User: A phenylalanine on one strand of my target, a universal stress protein from Fructilactobacillus, lies against a 92-residue minibinder. What surrounds it?

Target: MYNEYKNILAPVDGSKYAEAAVAKAAEVAIRNEGRLDILSVINTTSFGFTYGVLSDDAITQIVDGELDYLKDLVKKISTKTGFENIHMHVRFGNPKNVITYDFPKDYHTDLIMMGATGKSAAERLLVGSTASYVNSHAKCDVMIVRTSLKNQPITK

Starting binder: SLSKAEKIQKAREAYAPILQKQIMDIIFGSGSLGSSGYGGEDDEMFMLNKLKKALKLKSKLKKAETEEEAEKLFKEAMEAADEYYYLKALRQ

Modelled complex:
């Protein structure tokens, strides 16, 4: 009963590292008979939102793209594992705040599992700014995922 | 004695800021969506669908060719806004 994780959050951004984190999070949720929440945060602090450069059509395409991506990811995981207690979320905001504070408060997250780096597929030597912030400020356990399900290096 | 073009431009100028406020309220409010004990995923998906509808109505308003078309689009947006603000009020 110790260290039981029932409410697992896996933030995603389309990177191989984030997808590896989701795959591991699903296995953790299965073993703990818990729920997996997959979250995409549309960053409103980005240049396009801050300076109003994004058109209404671009915003719609971003939202639809994120929803389609998450649906595909959930389908791949559920088909491969049979795990059905997996839920997708799209939120707007500052990813650091949403992942660290807002989402865990709303869903009572007890474990955050995230990739070490984001979309750029940056080198394994650096932890991305979002992952670093979450690891330093989260009130629940955080796992920074660097390896595949078989604990092998993630290939590009 | 306003021309047809002047009437449609005046309608757009009246309606567009209201639609823009709805869009911004959804975008900049969604990160804290459940901070006051709000319900589950269904409300999140309803909010995203309302955002997409508001964006589509704003785009159609920019392309409206008659005052009647602009008024119809605005009424659709106001109906969506009433539902949105009602749900937001229940969270507080």
């Amino acid at each position: 009963m110790y260290n039981e994780y029932k409410n697992i959050l896996a933030p995603v951004d389309g990177s191989k590292y984030a997808e590896a984190a989701v795959a591991k999070a699903a296995e953790v949720a299965i073993r703990n008979e818990g729920r997996l929440d997959i979250l995409s945060v549309i960053n409103t602090t980005s240049f396009g939102f801050t300076y109003g450069v994004l058109s209404d059509d671009a915003i719609t395409q971003i939202v639809d793209g994120e929803l389609d991506y998450l649906k595909d990811l959930v389908k791949k995981i559920s088909t491969k594992t049979g795990f059905e207690n997996i839920h997708m979320h799209v939120r707007f905001g500052n990813p650091k705040n949403v992942i660290t504070y807002d989402f865990p408060k709303d869903y009572h997250t007890d474990l955050i599992m995230m990739g070490a780096t984001g979309k750029s597929a940056a080198e394994r030597l650096l932890v991305g700014s979002t992952a670093s912030y979450v690891n330093s400020h989260a009130k629940c356990d955080v796992m920074i995922v660097r390896t595949s399900l078989k604990n092998q290096p993630i290939t590009k | 004695s306003l021309s047809k073009a002047e009437k449609i431009q005046k309608a757009r100028e009246a309606y567009a800021p209201i639609l823009q406020k709805q869009i911004m309220d959804i975008i900049f409010g969604s990160g804290s969506l459940g901070s006051s004990g709000y319900g589950g995923e269904d409300d999140e998906m309803f909010m995203l669908n309302k955002l997409k509808k508001a964006l589509k109505l704003k785009s159609k308003l920019k392309k409206a060719e008659t005052e009647e078309e602009a008024e119809k689009l605005f009424k659709e947006a106001m109906e969506a806004a009433d539902e949105y603000y009602y749900l937001k009020a229940l969270r507080q």

Model: That residue, the target's F92, touches the binder's I27, S30 and L51. The site spans its strand and nearby helices, mixing hydrophobic side chains with aspartates. Every structure and binding outcome here is computed, and none is measured.

User: What do the binder replacements E44D and K52R do?

Model: The candidate ranks higher and becomes the working design. Both helix 2 positions keep their charge. D44 retains the salt bridge to the target's R91 and hydrogen bond to H89, and now packs against both. R52 still pairs with the target's D64 and touches V63, but also reaches L67. Either closer fit could help.

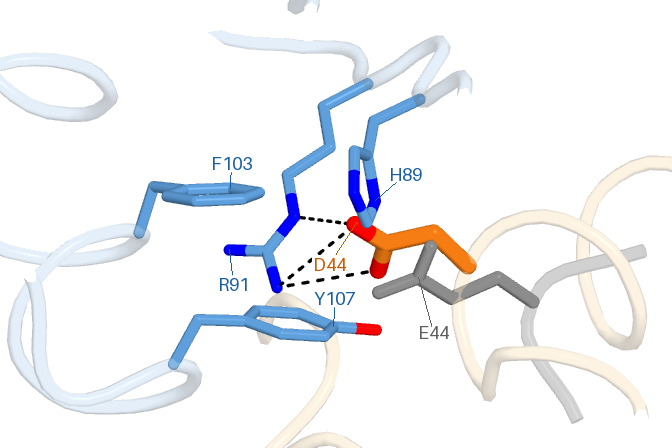
E44D beside the target's H89, R91, F103 and Y107, with the old side chain gray, the new one orange and target residues blue. Each close-up shows one of several predicted models, with close polar atoms joined by dashes; some don't hold up in repeat predictions, and the text doesn't count them.

User: And D42Y with D43L, in the loop?

Model: Predicted binding is reduced. D42 has a salt bridge to the target's R35 and a hydrogen bond to H87, while D43 grazes Y107. Neither new residue holds a contact, and the binder shifts, suggesting this polar edge suits acids better.

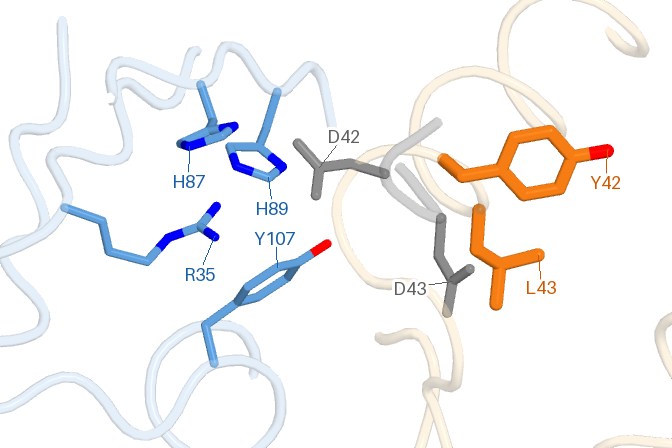
D42Y and D43L near the target's R35, H87, H89 and Y107.

User: How about R52K and K58Y?

Model: This pair ranks lower. K52 keeps the target's D64 but loses L67. Uncharged Y58 gives up lysine's salt bridge to the target's D56, and the binder moves, with its K62 pairing there instead.

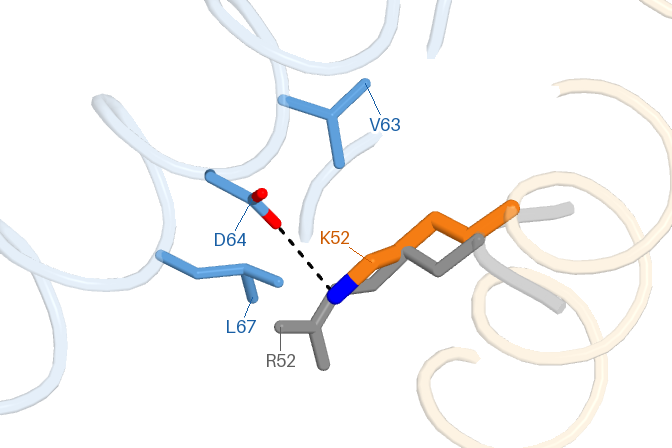
R52K with the target's V63, D64 and L67.

User: What happens with Q20N and L55G?

Model: Predicted binding is sharply reduced, and no reliable complex emerges. Q20 only brushes the target's D56, whereas L55 rests against it. Glycine removes that side chain and may loosen helix 2, making it the likelier cause.

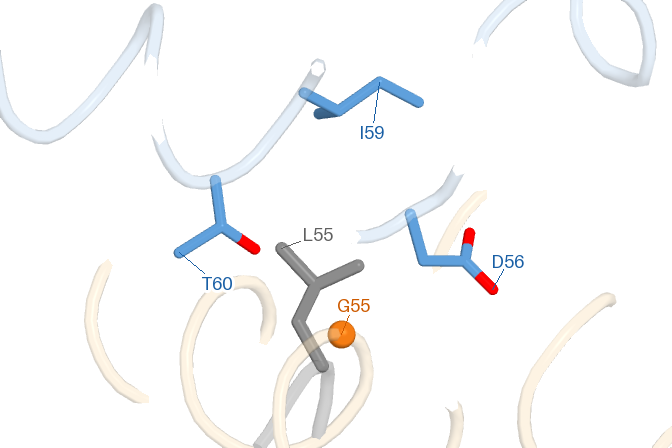
L55G near the target's D56, I59 and T60.

User: And L33A with L55K?

Model: The candidate ranks far lower, its placement uncertain. Loop residue L33 scarcely meets the target's D106. Lysine at 55 might seem a partner for the target's D56, but the position may need leucine's hydrophobic bulk.

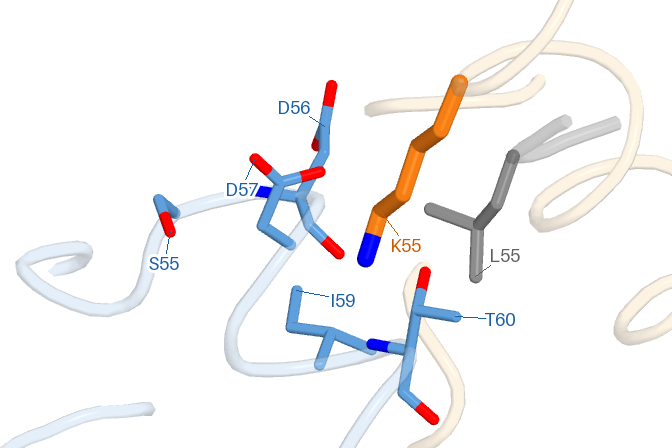
L55K, overlaid on the working design's pose, near the target's D56, D57, I59 and T60.

User: What if L33A comes with R52L?

Model: Predicted binding is essentially unchanged, so the working design stays. A33 makes no lasting contact. L52 trades the target's D64 and L67 for T60 while keeping V63, so that salt bridge looks dispensable. Tolerance of L33A here also points to L55K as the previous candidate's problem.

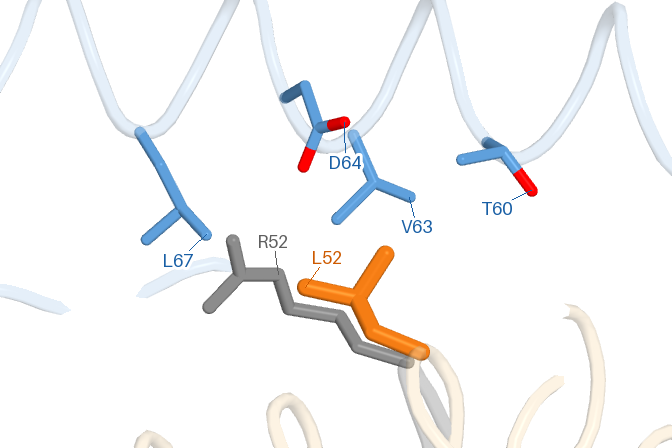
R52L among the target's T60, V63, D64 and L67.

User: What about F28E and A54I?

Model: Predicted binding is greatly improved, and both replacements enter the working design. In helix 1, E28 abandons phenylalanine's packing against the target's T44 and F49. Position 54 has no stable target contact before or after. Meanwhile, the binder's G31 regains backbone hydrogen bonds to the target's R91 and F92, and S32 meets D102. The loop may seat better, but the contacts don't reveal which replacement is responsible.

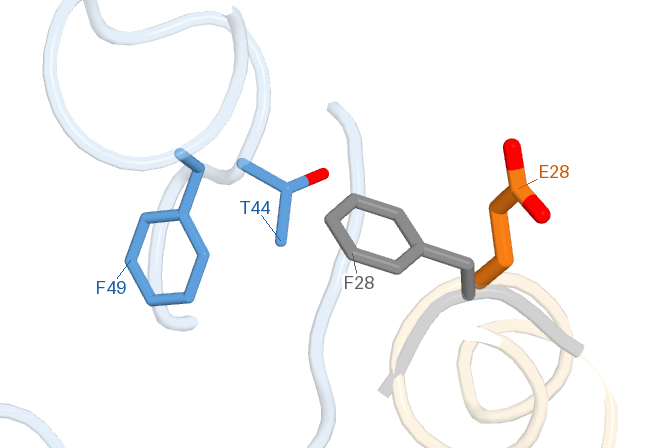
F28E beside the target's T44 and F49.

User: How do L33V and D44A fare?

Model: They rank far lower. In the working design, L33 now leans on the target's R91 and bonds to D106 through its backbone; valine hardly reaches either. Alanine erases D44's links to the target's H89, R91 and Y107, plausibly removing a polar anchor.

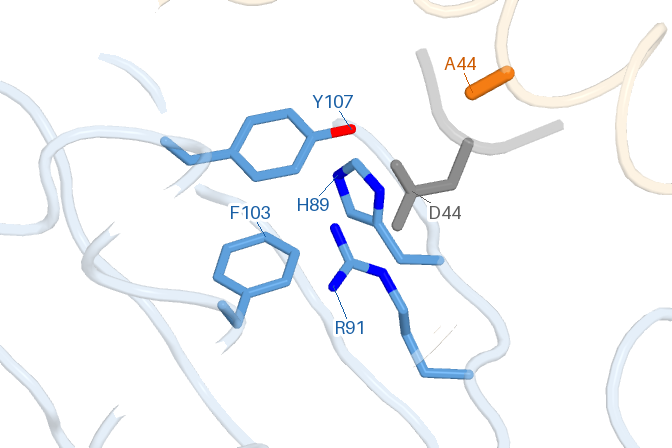
D44A facing the target's H89, R91, F103 and Y107.

User: And G31L with L48Y?

Model: A large reduction in predicted binding follows. L31 touches the target's F92 but loses glycine's backbone bonds to the strand. Y48 keeps the target's V63 and L67 but loses V90. The binder shifts, so either larger side chain may be crowding the site.

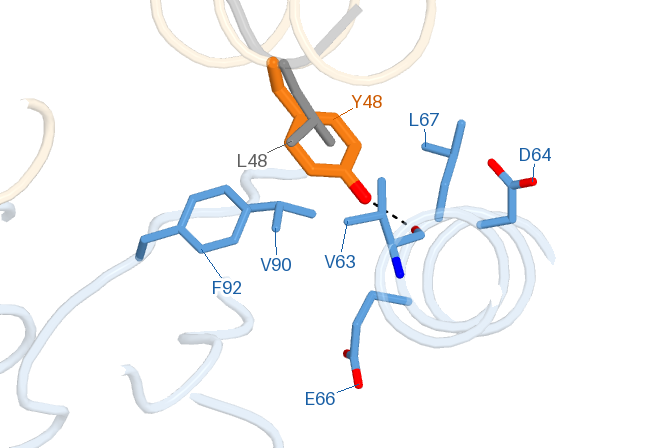
L48Y amid the target's V63, D64, E66, L67, V90 and F92.

User: What do M45F and R52K give?

Model: The ranking is about level, and neither is kept. F45 loses methionine's packing on the target's L67 and M88, while K52 loses L67 but retains V63 and D64. Those lost contacts appear secondary.

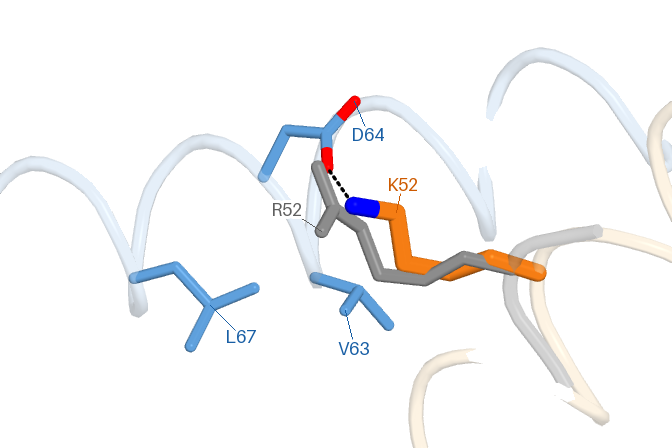
R52K next to the target's V63, D64 and L67.

User: How about I27V and L48D?

Model: This candidate ranks much lower, without a dependable binding position. I27 normally fits against the target's F49, I59 and F92, and L48 against V63, L67 and V90. Valine shortens the first contact, while aspartate would bury a charge in the second, probably the costlier change.

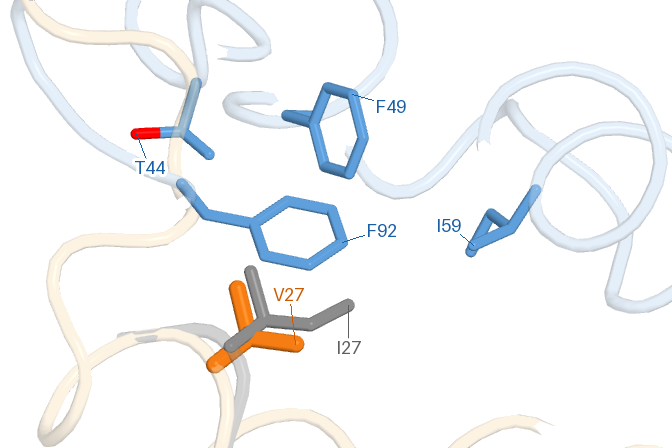
I27V, overlaid on the working design's pose, with the target's T44, F49, I59 and F92.

User: And L33D with L51H?

Model: Predicted binding is heavily reduced, and the complex cannot be placed with confidence. Aspartate would replace L33's packing on the target's R91 with a negative charge near D102 and D106. Histidine makes L51's contact with the target's F92 more polar. Either could be responsible.

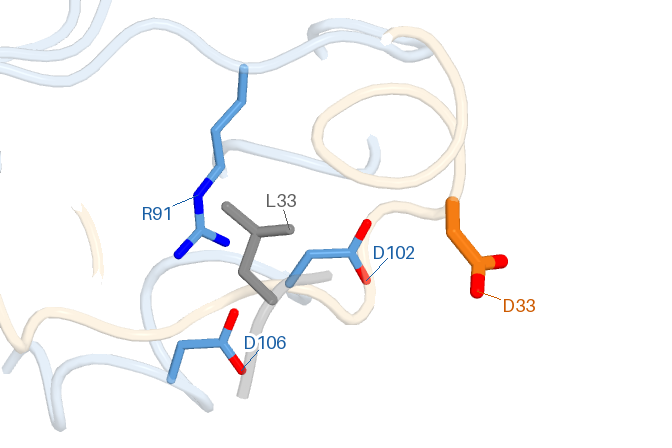
L33D, overlaid on the working design's pose, near the target's R91, D102 and D106.

User: What follows from S30P and K58L?

Model: The pair ranks lower. Proline loses serine's hydrogen bond to the backbone of the target's F92, and neighbouring G31 loses its bond there too. L58 still touches the target's D56, without a salt bridge. Proline may be distorting the end of helix 1.

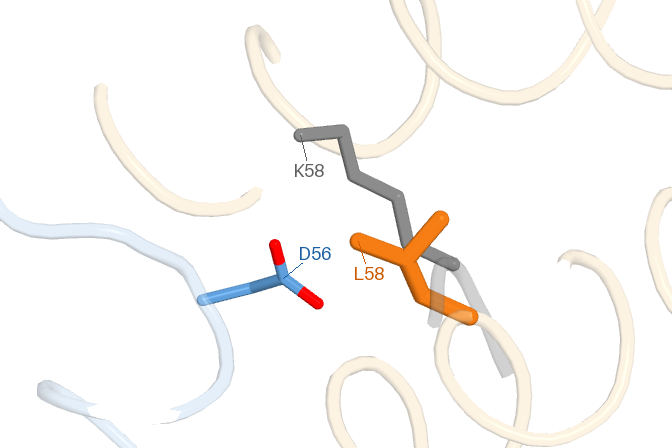
K58L beside the target's D56.

User: What about I27A and L33M?

Model: Here predicted binding is greatly reduced. A27 keeps the target's F92 but loses F49 and I59, although the binder's M24 now meets F49. M33 retains the target's R91 but drops the backbone bond to D106. An underfilled hydrophobic patch is a likely contributor.

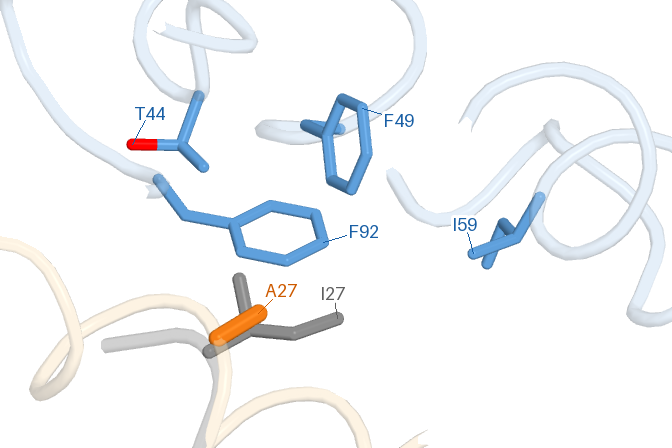
I27A with the target's T44, F49, I59 and F92.

User: And K58T with the binder's R91L?

Model: Predicted binding is about the same, so neither is adopted. T58 only grazes the target's D56, suggesting lysine's salt bridge is optional. In helix 3, L91 removes a positive charge near the target's own R91 but forfeits a hydrogen bond to Y107. These effects may offset each other.

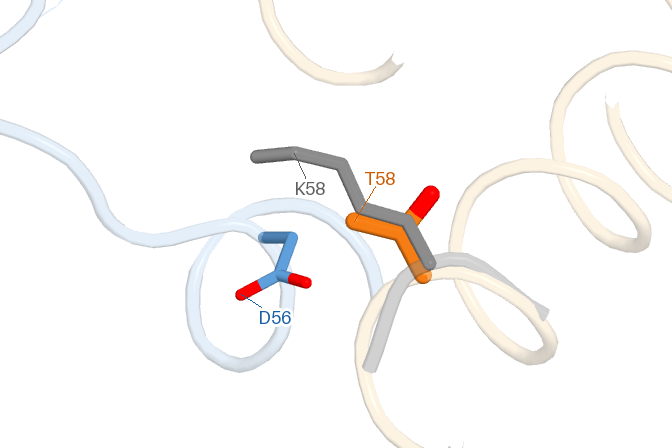
K58T near the target's D56.

User: Which design is best overall, and what does this target want?

Model: The working design with E44D, K52R, F28E and A54I ranks far higher than the start and has a confidently predicted interface.

Final binder: SLSKAEKIQKAREAYAPILQKQIMDIIEGSGSLGSSGYGGEDDDMFMLNKLRKILKLKSKLKKAETEEEAEKLFKEAMEAADEYYYLKALRQ

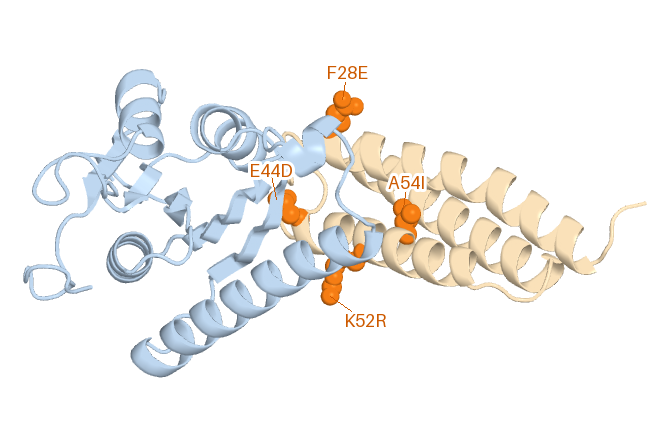
The final complex, with the target pale blue, the binder pale orange and side chains that differ from the start as orange spheres.

The predictions favor aliphatic binder residues on the target's hydrophobic surface: I27 against F49, I59 and F92, L48 against V63, L67 and V90, L51 against F92, and L55 beside D56 and I59. They also favor the binder's S30 and G31 bonding along the target's strand, and its D44 engaging H89, R91 and Y107. Binder positions 45, 52 and 58 look more forgiving, and E28 with I54 is preferred to the original pair.

Because replacements come in pairs, individual roles remain inferences. Still, the predictions argue against shrinking or charging the binder's hydrophobic core contacts, adding bulk at 31 and 48, putting proline at 30, or stripping the acids from 42 to 44.